Biochemist: The phosphocarrier protein HPr from Bacillota presents hydrophobic helical side chains beside acidic strands and exposed backbone groups. How does an antibody Fv cover the greasy patch while satisfying its polar surroundings?

The target sequence is: MVEEKVIIVNDEGLHARPAARYLQEAIKYQCDITLIKDNVEYDGKSILSILSMGAFKGSEITIRCNGDDEKAALENLKDFIENELH

The starting Fv is: VH: QVQLVQSGAEVKKPGASVKVSCKASGYNAIRADFHWVRQAPGQGLEWMGRIYRFRPEPKYAPRLQDRVTMTRDTSTSTVYMELSSLRSEDTAVYYCAREHGDSMEYWGQGTTVTVSS VL: DVVMTQSPLSLPVTLGQPASISCKSSQSLLVDDDINILNWFQQRPGQSPRRLIYWASDRSSGVPDRFSGSGSGTDFTLKISRVEAEDVGVYYCMQSLESPYTFGQGTRLEIK

Modelled complex:
């Protein structure tokens, strides 16, 4: 299991099309993916769960990955949120 | 990668109970939301309920909530559906399905349950 | 309960021709002004259902690009651009926004 914190930087946050794009990246990985905000855990592979987080620009979230591909998943998803979420 | 293998066919009398198993193979395959869906002979699909990864309580279809129980055993990587007080109209193929992303991506092979007097 | 209504219920199609299946929901399935919580499944004869489309228009992995989904809110469509023999089966739409999750009645696709 690995985890890292990331700050949401895009104007829309994890909402609408950006959230869908994030999830399409996340479902490429076999490991479990949990998103954590304000000590609440959300299913990182569920669009309704992600939308319910209320993760806007400036929100700090933790990405937790657990599985065979956990390191690759964490690295890619953190980079995606920081650099490609729009 | 994820495979779901269900228990074998069952023949039951009205008033009995049936417990169908669904073994999930693959790394952390049991750590997901699972659904049970049934299909009566020649009929469409009926959603029965959902067991959550991140919530302790299952959600059941209101028509079945008094008779159905869904459970998870992480040590055997198996989910179960138990239906009690069986009726002839419960004759169906019962499927388990595992979420990947936002809906039912992986399906078991189905378990035929026949309820006959 | 959200009622899902498919049409047609029986769809004979000539090999190589397009096919189109309509699905209507009794409530909007649109969330966050962008995402429709609507799925399409294929059930070939004697087999378990297989997910084809999620979020109304996104293909599942391994699904051929001749399958496409469209629509928003309450009106959705599954299209097959050129029907092949392996496409014979029953097609179901399903909403997974509100419990209980509900399927359409199914559309039986046959080669005529």
């Amino acid at each position: 299991m690995v985890e890292e914190k990331v700050i949401i930087v895009n104007d829309e946050g994890l909402h609408a099309r950006p959230a869908a794009r994030y999830l399409q990246e996340a479902i490429k990985y076999q490991c479990d993916i949990t998103l954590i905000k304000d000590n609440v855990e959300y299913d990182g592979k569920s669009i309704l769960s992600i939308l319910s987080m209320g993760a806007f620009k400036g929100s700090e979230i933790t990405i937790r990955c657990n599985g065979d591909d956990e390191k690759a998943a964490l690295e890619n998803l953190k980079d995606f949120i920081e650099n490609e979420l729009h | 990668q994820v495979q779901l293998v269900q228990s074998g066919a069952e023949v039951k009398k009205p008033g009995a109970s049936v417990k169908v198993s669904c073994k999930a193979s693959g790394y952390n395959a049991i750590r997901a939301d699972f659904h049970w869906v049934r299909q009566a002979p020649g009929q469409g699909l009926e959603w029965m309920g959902r067991i959550y990864r991140f919530r302790p309580e299952p959600k059941y279809a209101p028509r079945l909530q008094d008779r159905v129980t869904m459970t998870r055993d992480t040590s055997t990587s198996t989910v179960y559906m138990e239906l009690s007080s069986l009726r002839s109209e419960d004759t169906a193929v019962y499927y388990c399905a595992r979420e990947h992303g936002d809906s039912m991506e992986y399906w078991g092979q189905g378990t035929t349950v026949t309820v006959s007097s | 309960d959200v009622v899902m209504t498919q049409s047609p219920l029986s769809l004979p199609v000539t090999l190589g021709q397009p096919a189109s299946i309509s699905c209507k929901s009794s409530q909007s399935l649109l969330v966050d002004d962008d995402i429709n919580i609507l799925n399409w499944f294929q059930q070939r004869p004697g087999q378990s259902p297989r997910r084809l489309i999620y979020w109304a228009s996104d293909r599942s992995s391994g699904v051929p690009d001749r399958f496409s989904g469209s629509g928003s809110g309450t009106d959705f469509t599954l299209k097959i651009s050129r029907v092949e023999a392996e496409d014979v089966g029953v097609y179901y739409c399903m909403q997974s926004l509100e419990s209980p999750y509900t399927f359409g009645q199914g559309t039986r696709l046959e080669i005529k």

Structural biologist: All structures and binding effects here are computed, not measured. HC and LC mark the antibody's heavy and light chains, and unmarked residues belong to HPr. Numbering is sequential along each chain, without an antibody scheme. Each mutant is built on and compared with the baseline, the best design so far.

Biochemist: What happens with threonine in place of HC Phe54 and glycine in place of LC Tyr54?

Structural biologist: The phenylalanine, in CDR-H2, lies across strand residues Thr34, Glu41, Tyr42 and Asp43; the framework tyrosine grazes Gln24 and Ile27. This mutant scores below the baseline. Threonine reaches only Asp43, glycine makes no stable contact, and LC Asp58 loses its hydrogen bond to Gln24. Reduced packing probably matters, but either substitution could be responsible.

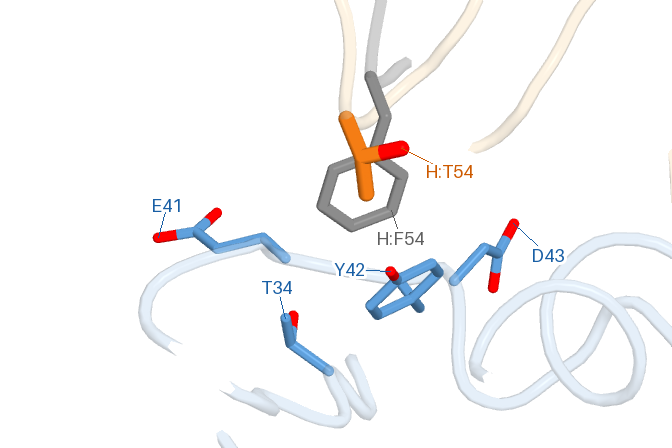
Threonine in place of HC Phe54 near Thr34, Glu41, Tyr42 and Asp43, with the old side chain gray, the new orange and target residues blue. In every panel, a dashed line is a polar contact in that particular model; only those that persist from model to model count as bonds in the text.

Biochemist: And glutamate in place of LC Asp34?

Structural biologist: This CDR-L1 aspartate touches Ala16 and hydrogen-bonds to the Arg17 backbone. The mutant is predicted to bind better and becomes the baseline. Glutamate rests against Ala16, Arg17 and Ala20, so its extra methylene may help it reach along the helix while keeping the charge.

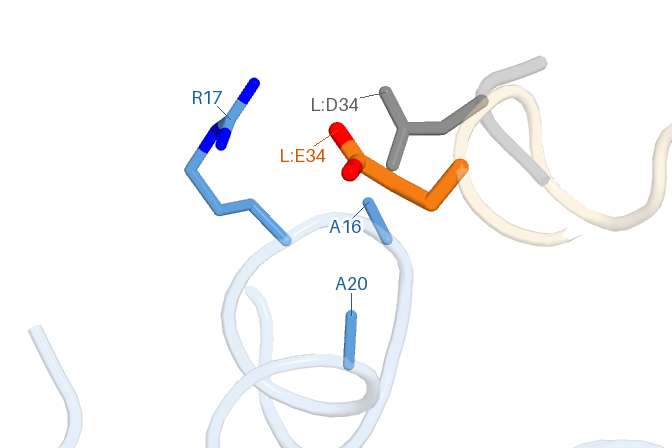
Glutamate in place of LC Asp34, with Ala16, Arg17 and Ala20.

Biochemist: What about leucine in place of HC Phe54, with glutamine in place of HC Glu99?

Structural biologist: The ring covers Thr34, Glu41 and Tyr42, while the CDR-H3 glutamate has no persistent partner. The pair comes out ahead in the prediction and is carried forward. Leucine covers the same patch plus Asp43, which glutamine brushes, and HC Arg53 gains hydrogen bonds to Thr34 and the Ile33 backbone. Removing negative charge near acidic strands plausibly helps, though neither substitution is isolated.

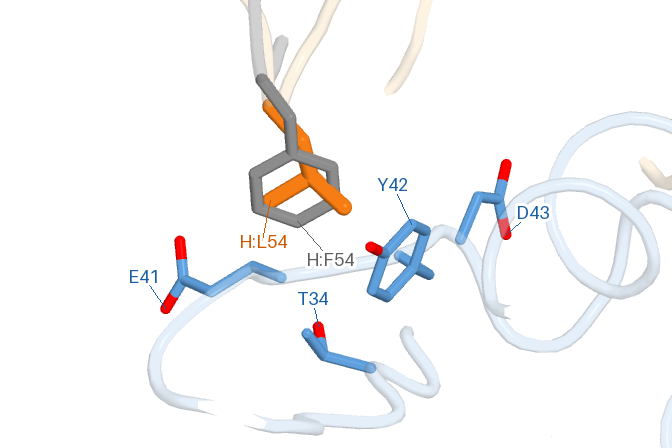
Leucine in place of HC Phe54, with Thr34, Glu41, Tyr42 and Asp43.

Biochemist: How does histidine in place of LC Tyr101 fare?

Structural biologist: That CDR-L3 tyrosine has no lasting contact with HPr. The substitution is predicted to be tolerated, leaving the baseline unchanged. Histidine makes none either, which probably explains the indifference.

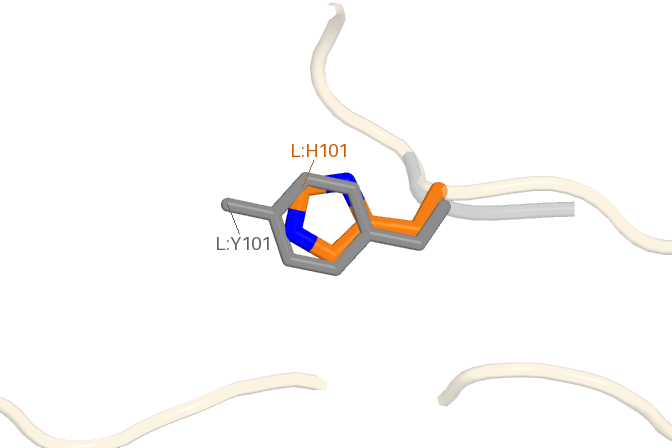
Histidine in place of LC Tyr101, with no target residue close enough to draw.

Biochemist: Suppose we combine tyrosine in place of HC Asn28, asparagine in place of HC Leu54 and valine in place of HC Asp102?

Structural biologist: HC Asn28 hydrogen-bonds to Asn66, the leucine covers the strands, and the CDR-H3 aspartate hydrogen-bonds to Ser46 and the Ile47 backbone. This mutant scores far below the baseline. No reliable bound arrangement emerges, so I cannot describe new contacts or apportion the loss.

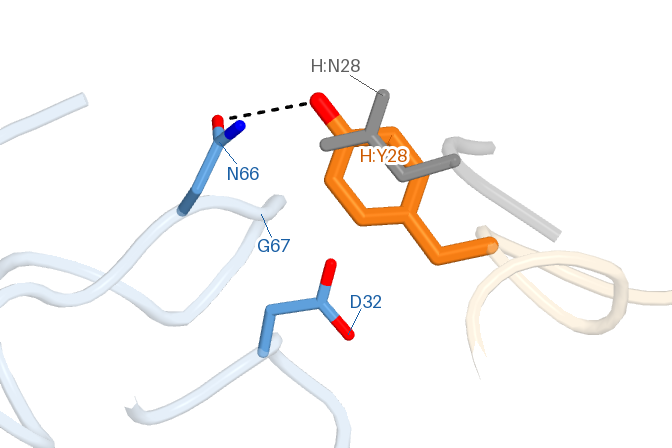
Tyrosine in place of HC Asn28, with Asp32, Asn66 and Gly67.

Biochemist: What does serine in place of LC Asp58 do?

Structural biologist: The aspartate, in CDR-L2, hydrogen-bonds to Gln24. The mutant scores about level and is not kept. Serine only skims Gln24, and the salt bridge from LC Glu34 to Arg17 disappears. A new hydrogen bond from HC His100 to the Tyr29 backbone may compensate.

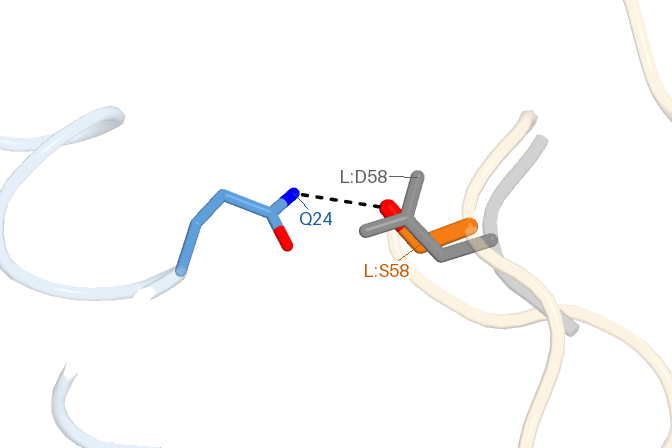
Serine in place of LC Asp58, with Gln24.

Biochemist: And phenylalanine in place of HC Gly101?

Structural biologist: This CDR-H3 glycine lightly touches Ile27, Lys45 and Ser46. The substitution is predicted to be damaging. The ring settles against Ile27 and Lys45, but HC His100 stops packing against Ile27 and HC Tyr27 leaves Asp68. The added bulk may displace existing contacts.

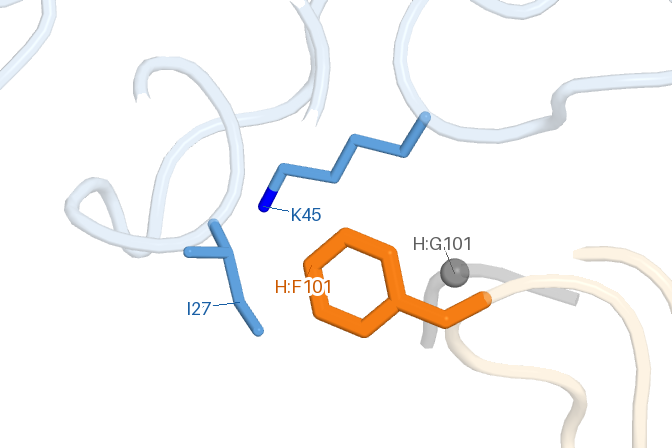
Phenylalanine in place of HC Gly101, with Ile27 and Lys45.

Biochemist: What about serine in place of HC Asn28 and glycine in place of HC His100?

Structural biologist: The asparagine hydrogen-bonds to Asn66; the histidine leans on Ile27 and Lys45, hydrogen-bonding to Lys45 and the Ile27 backbone. The pair comes out behind in the prediction. Serine merely grazes Asp32 and glycine holds nothing steadily, so either loss could contribute.

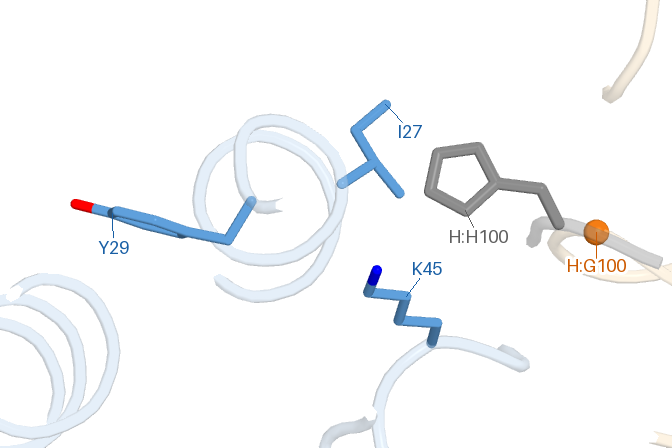
Glycine in place of HC His100, with Ile27, Tyr29 and Lys45.

Biochemist: And serine in place of HC Asn28 and glycine in place of HC His100, together with aspartate in place of LC Glu34?

Structural biologist: The HC residues start with those same contacts, while the glutamate touches Ala16 and forms a salt bridge with Arg17. This mutant comes out roughly even in the prediction, so the baseline stands. Serine brushes Gln30, Asn66 and Gly67, glycine stays detached, and aspartate keeps the bridge while hydrogen-bonding to the Arg17 backbone. HC Arg31 also gains a hydrogen bond to the Asn66 backbone. Glutamate's earlier advantage seems to depend on context; the contacts do not clearly explain why.

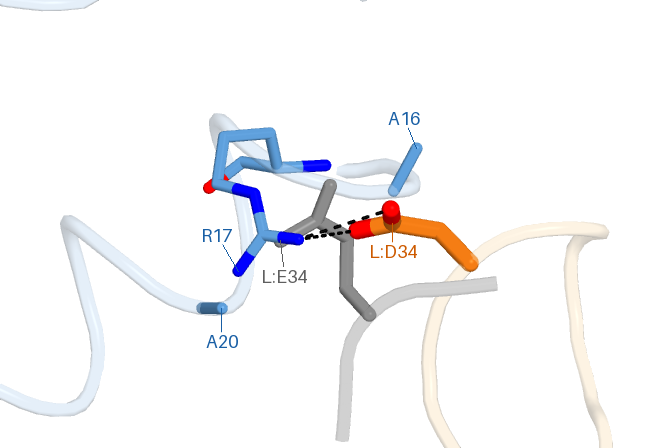
Aspartate in place of LC Glu34, with Ala16, Arg17 and Ala20.

Biochemist: What does glycine in place of HC His100 do alone?

Structural biologist: It removes the side chain engaging Ile27 and Lys45, and the mutant is predicted to bind worse. Glycine replaces neither contact, and LC Ile37 slips off Ile47. Lost contacts, a more flexible CDR-H3, or both could be responsible.

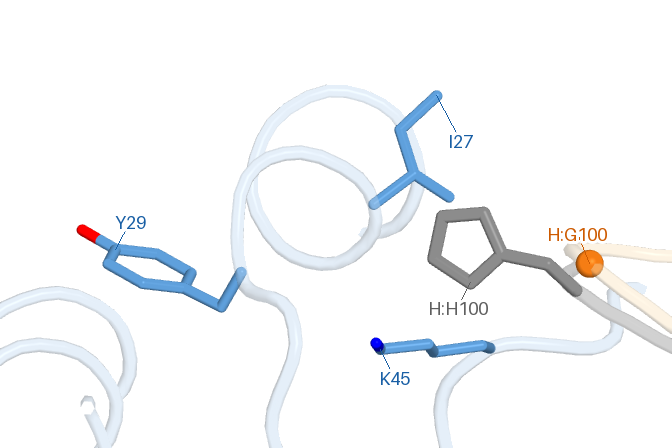
Glycine in place of HC His100, near Ile27, Tyr29 and Lys45.

Biochemist: And asparagine in place of HC His100?

Structural biologist: Again the histidine starts against Ile27 and Lys45. This substitution is predicted to be tolerated, but is not adopted. Asparagine only grazes both, while HC Arg31 gains contact with Asp32. Histidine's particular bonds thus look dispensable, suggesting that glycine's penalty partly reflects loop flexibility.

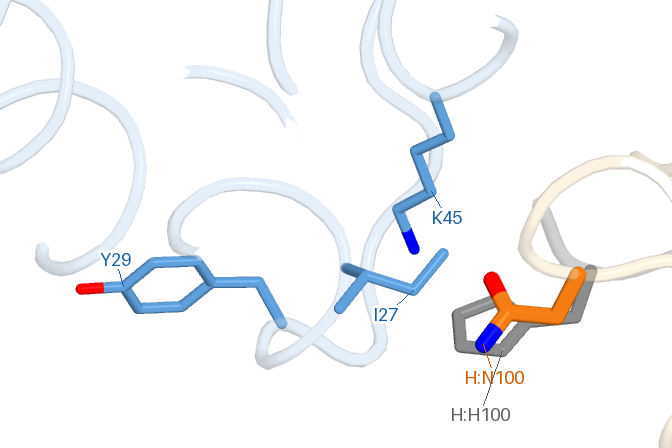
Asparagine in place of HC His100, with Ile27, Tyr29 and Lys45.

Biochemist: How about threonine in place of HC Tyr27, histidine in place of HC Arg53 and asparagine in place of HC Gln99?

Structural biologist: Tyrosine rests on Gly67 and Asp68, and glutamine brushes Asp43. Arginine forms salt bridges with Asp32 and Asp43 and hydrogen-bonds to Thr34 and the Ile33 backbone. The mutant scores about level with the baseline, which stays. Threonine hydrogen-bonds to Asp68, while the other two lose touch. That bond may compensate, or exposed salt bridges may be worth little in water; the contacts cannot settle it.

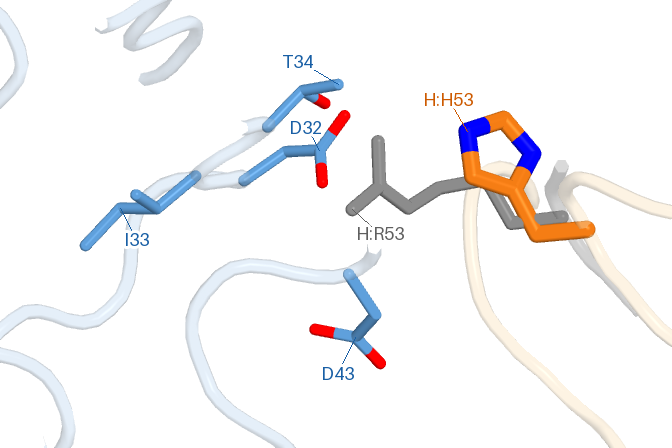
Histidine in place of HC Arg53, with Asp32, Ile33, Thr34 and Asp43.

Biochemist: What happens with phenylalanine in place of LC Val31?

Structural biologist: This CDR-L1 valine sits against Leu48. The mutant is predicted to bind far worse. Phenylalanine contacts Ile47 and Leu51 instead, while LC Glu34 loses its bridge to Arg17 and LC Asp58 its bond to Gln24. The ring is probably too large and shifts the light chain's seating.

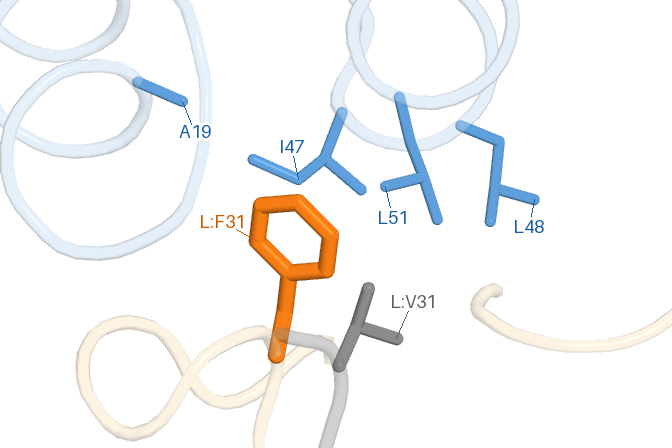
Phenylalanine in place of LC Val31, with Ala19, Ile47, Leu48 and Leu51.

Biochemist: And glutamine in place of HC Tyr27?

Structural biologist: The CDR-H1 tyrosine lies against Gly67 and Asp68. The prediction puts this mutant about even, and it is not retained. Glutamine touches both residues too, so an aromatic ring seems unnecessary here.

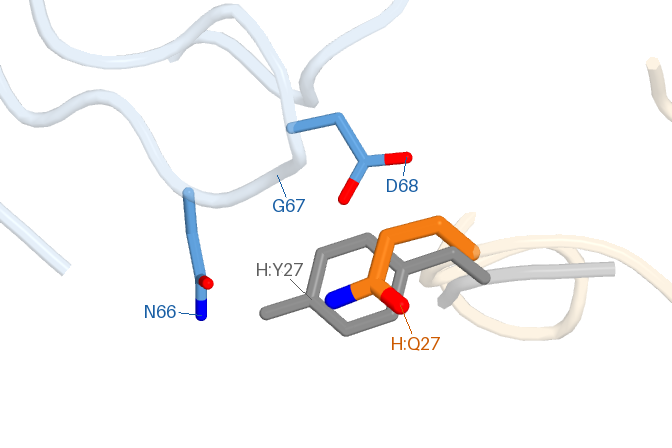
Glutamine in place of HC Tyr27, with Asn66, Gly67 and Asp68.

Biochemist: What of phenylalanine in place of HC Leu54, phenylalanine in place of LC Ile35 and threonine in place of LC Asp58?

Structural biologist: Leucine covers the strand patch, the CDR-L1 isoleucine touches Ala20 and Ile47, and aspartate hydrogen-bonds to Gln24. The combination is predicted to be advantageous and becomes the baseline. HC Phe54 covers Thr34, Glu41 and Tyr42; LC Phe35 spans Ala19, Ala20, Leu23 and Ile47; LC Thr58 skims Gln24 and Ile27. HC Asp102 adds a hydrogen bond to the Leu48 backbone. Broader hydrophobic coverage of the helices is a plausible reason, but no single substitution can take the credit.

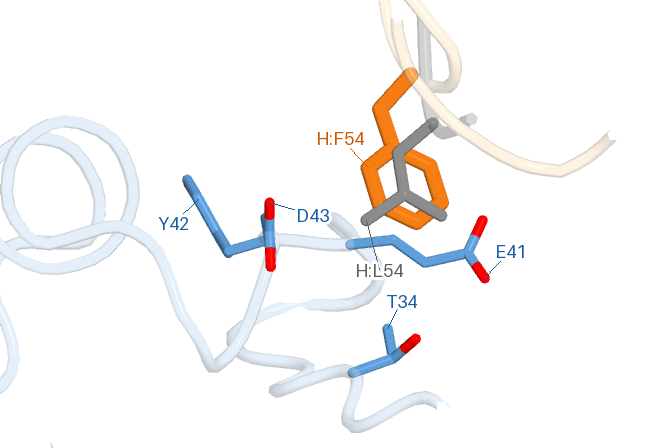
Phenylalanine in place of HC Leu54, with Thr34, Glu41, Tyr42 and Asp43.

Biochemist: And asparagine in place of HC Phe54, with valine in place of HC Asp102?

Structural biologist: The ring lies over Thr34, Glu41 and Tyr42, while the aspartate hydrogen-bonds to Ser46 and the backbones of Ile47 and Leu48. This mutant comes out far behind in the prediction. Asparagine finds no stable partner, and valine only rests against Ile47, its side chain unable to accept hydrogen bonds. Losing both footholds probably explains the drop, though their shares are unknown.

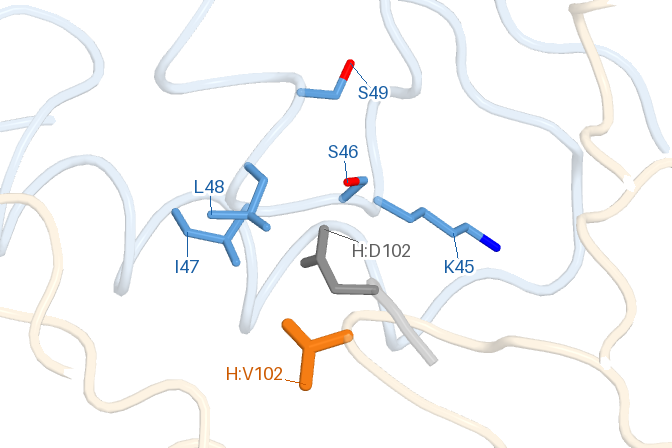
Valine in place of HC Asp102, with Lys45, Ser46, Ile47, Leu48 and Ser49.

Biochemist: Which design leads overall?

Structural biologist: The one carrying HC Gln99, LC Glu34, LC Phe35 and LC Thr58, with HC Phe54 restored. It scores far above the start, with a confidently predicted interface.

Its sequence is: VH: QVQLVQSGAEVKKPGASVKVSCKASGYNAIRADFHWVRQAPGQGLEWMGRIYRFRPEPKYAPRLQDRVTMTRDTSTSTVYMELSSLRSEDTAVYYCARQHGDSMEYWGQGTTVTVSS VL: DVVMTQSPLSLPVTLGQPASISCKSSQSLLVDDEFNILNWFQQRPGQSPRRLIYWASTRSSGVPDRFSGSGSGTDFTLKISRVEAEDVGVYYCMQSLESPYTFGQGTRLEIK

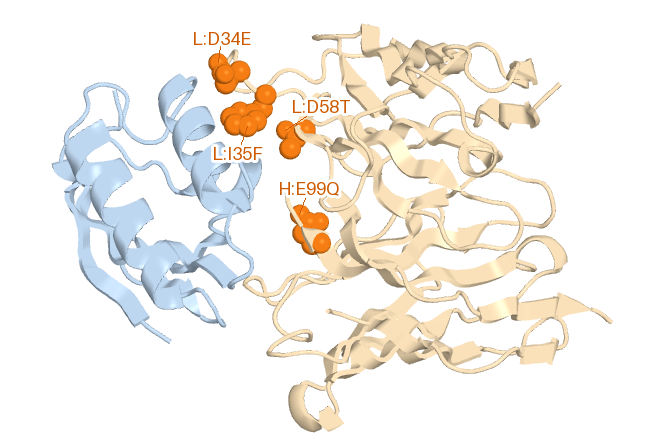
The whole final complex, with HPr pale blue, the Fv pale orange and side chains differing from the start as orange spheres.

Biochemist: So what does HPr want from a binder?

Structural biologist: The predictions favor hydrophobic side chains sized to their sites: phenylalanine or leucine at HC position 54 over the strands, compact LC Val31 beside Leu48, and aromatic LC Phe35 against the helices. LC Trp55, LC Ile37 and LC Leu97 complete that cover, although they are never varied.

For polar contacts, they favor HC Asp102 accepting hydrogen bonds around Ser46, Ile47 and Leu48, an acidic residue at LC position 34 beside Arg17, and possibly a neutral one at HC position 99. The preferences at HC positions 54, 99 and 102 and LC position 35 rest on combined substitutions.

They disfavor bulky rings at LC position 31 or HC position 101, glycine alone at HC position 100, and combinations that put a small polar residue at HC position 54, especially when HC Asp102 is also lost.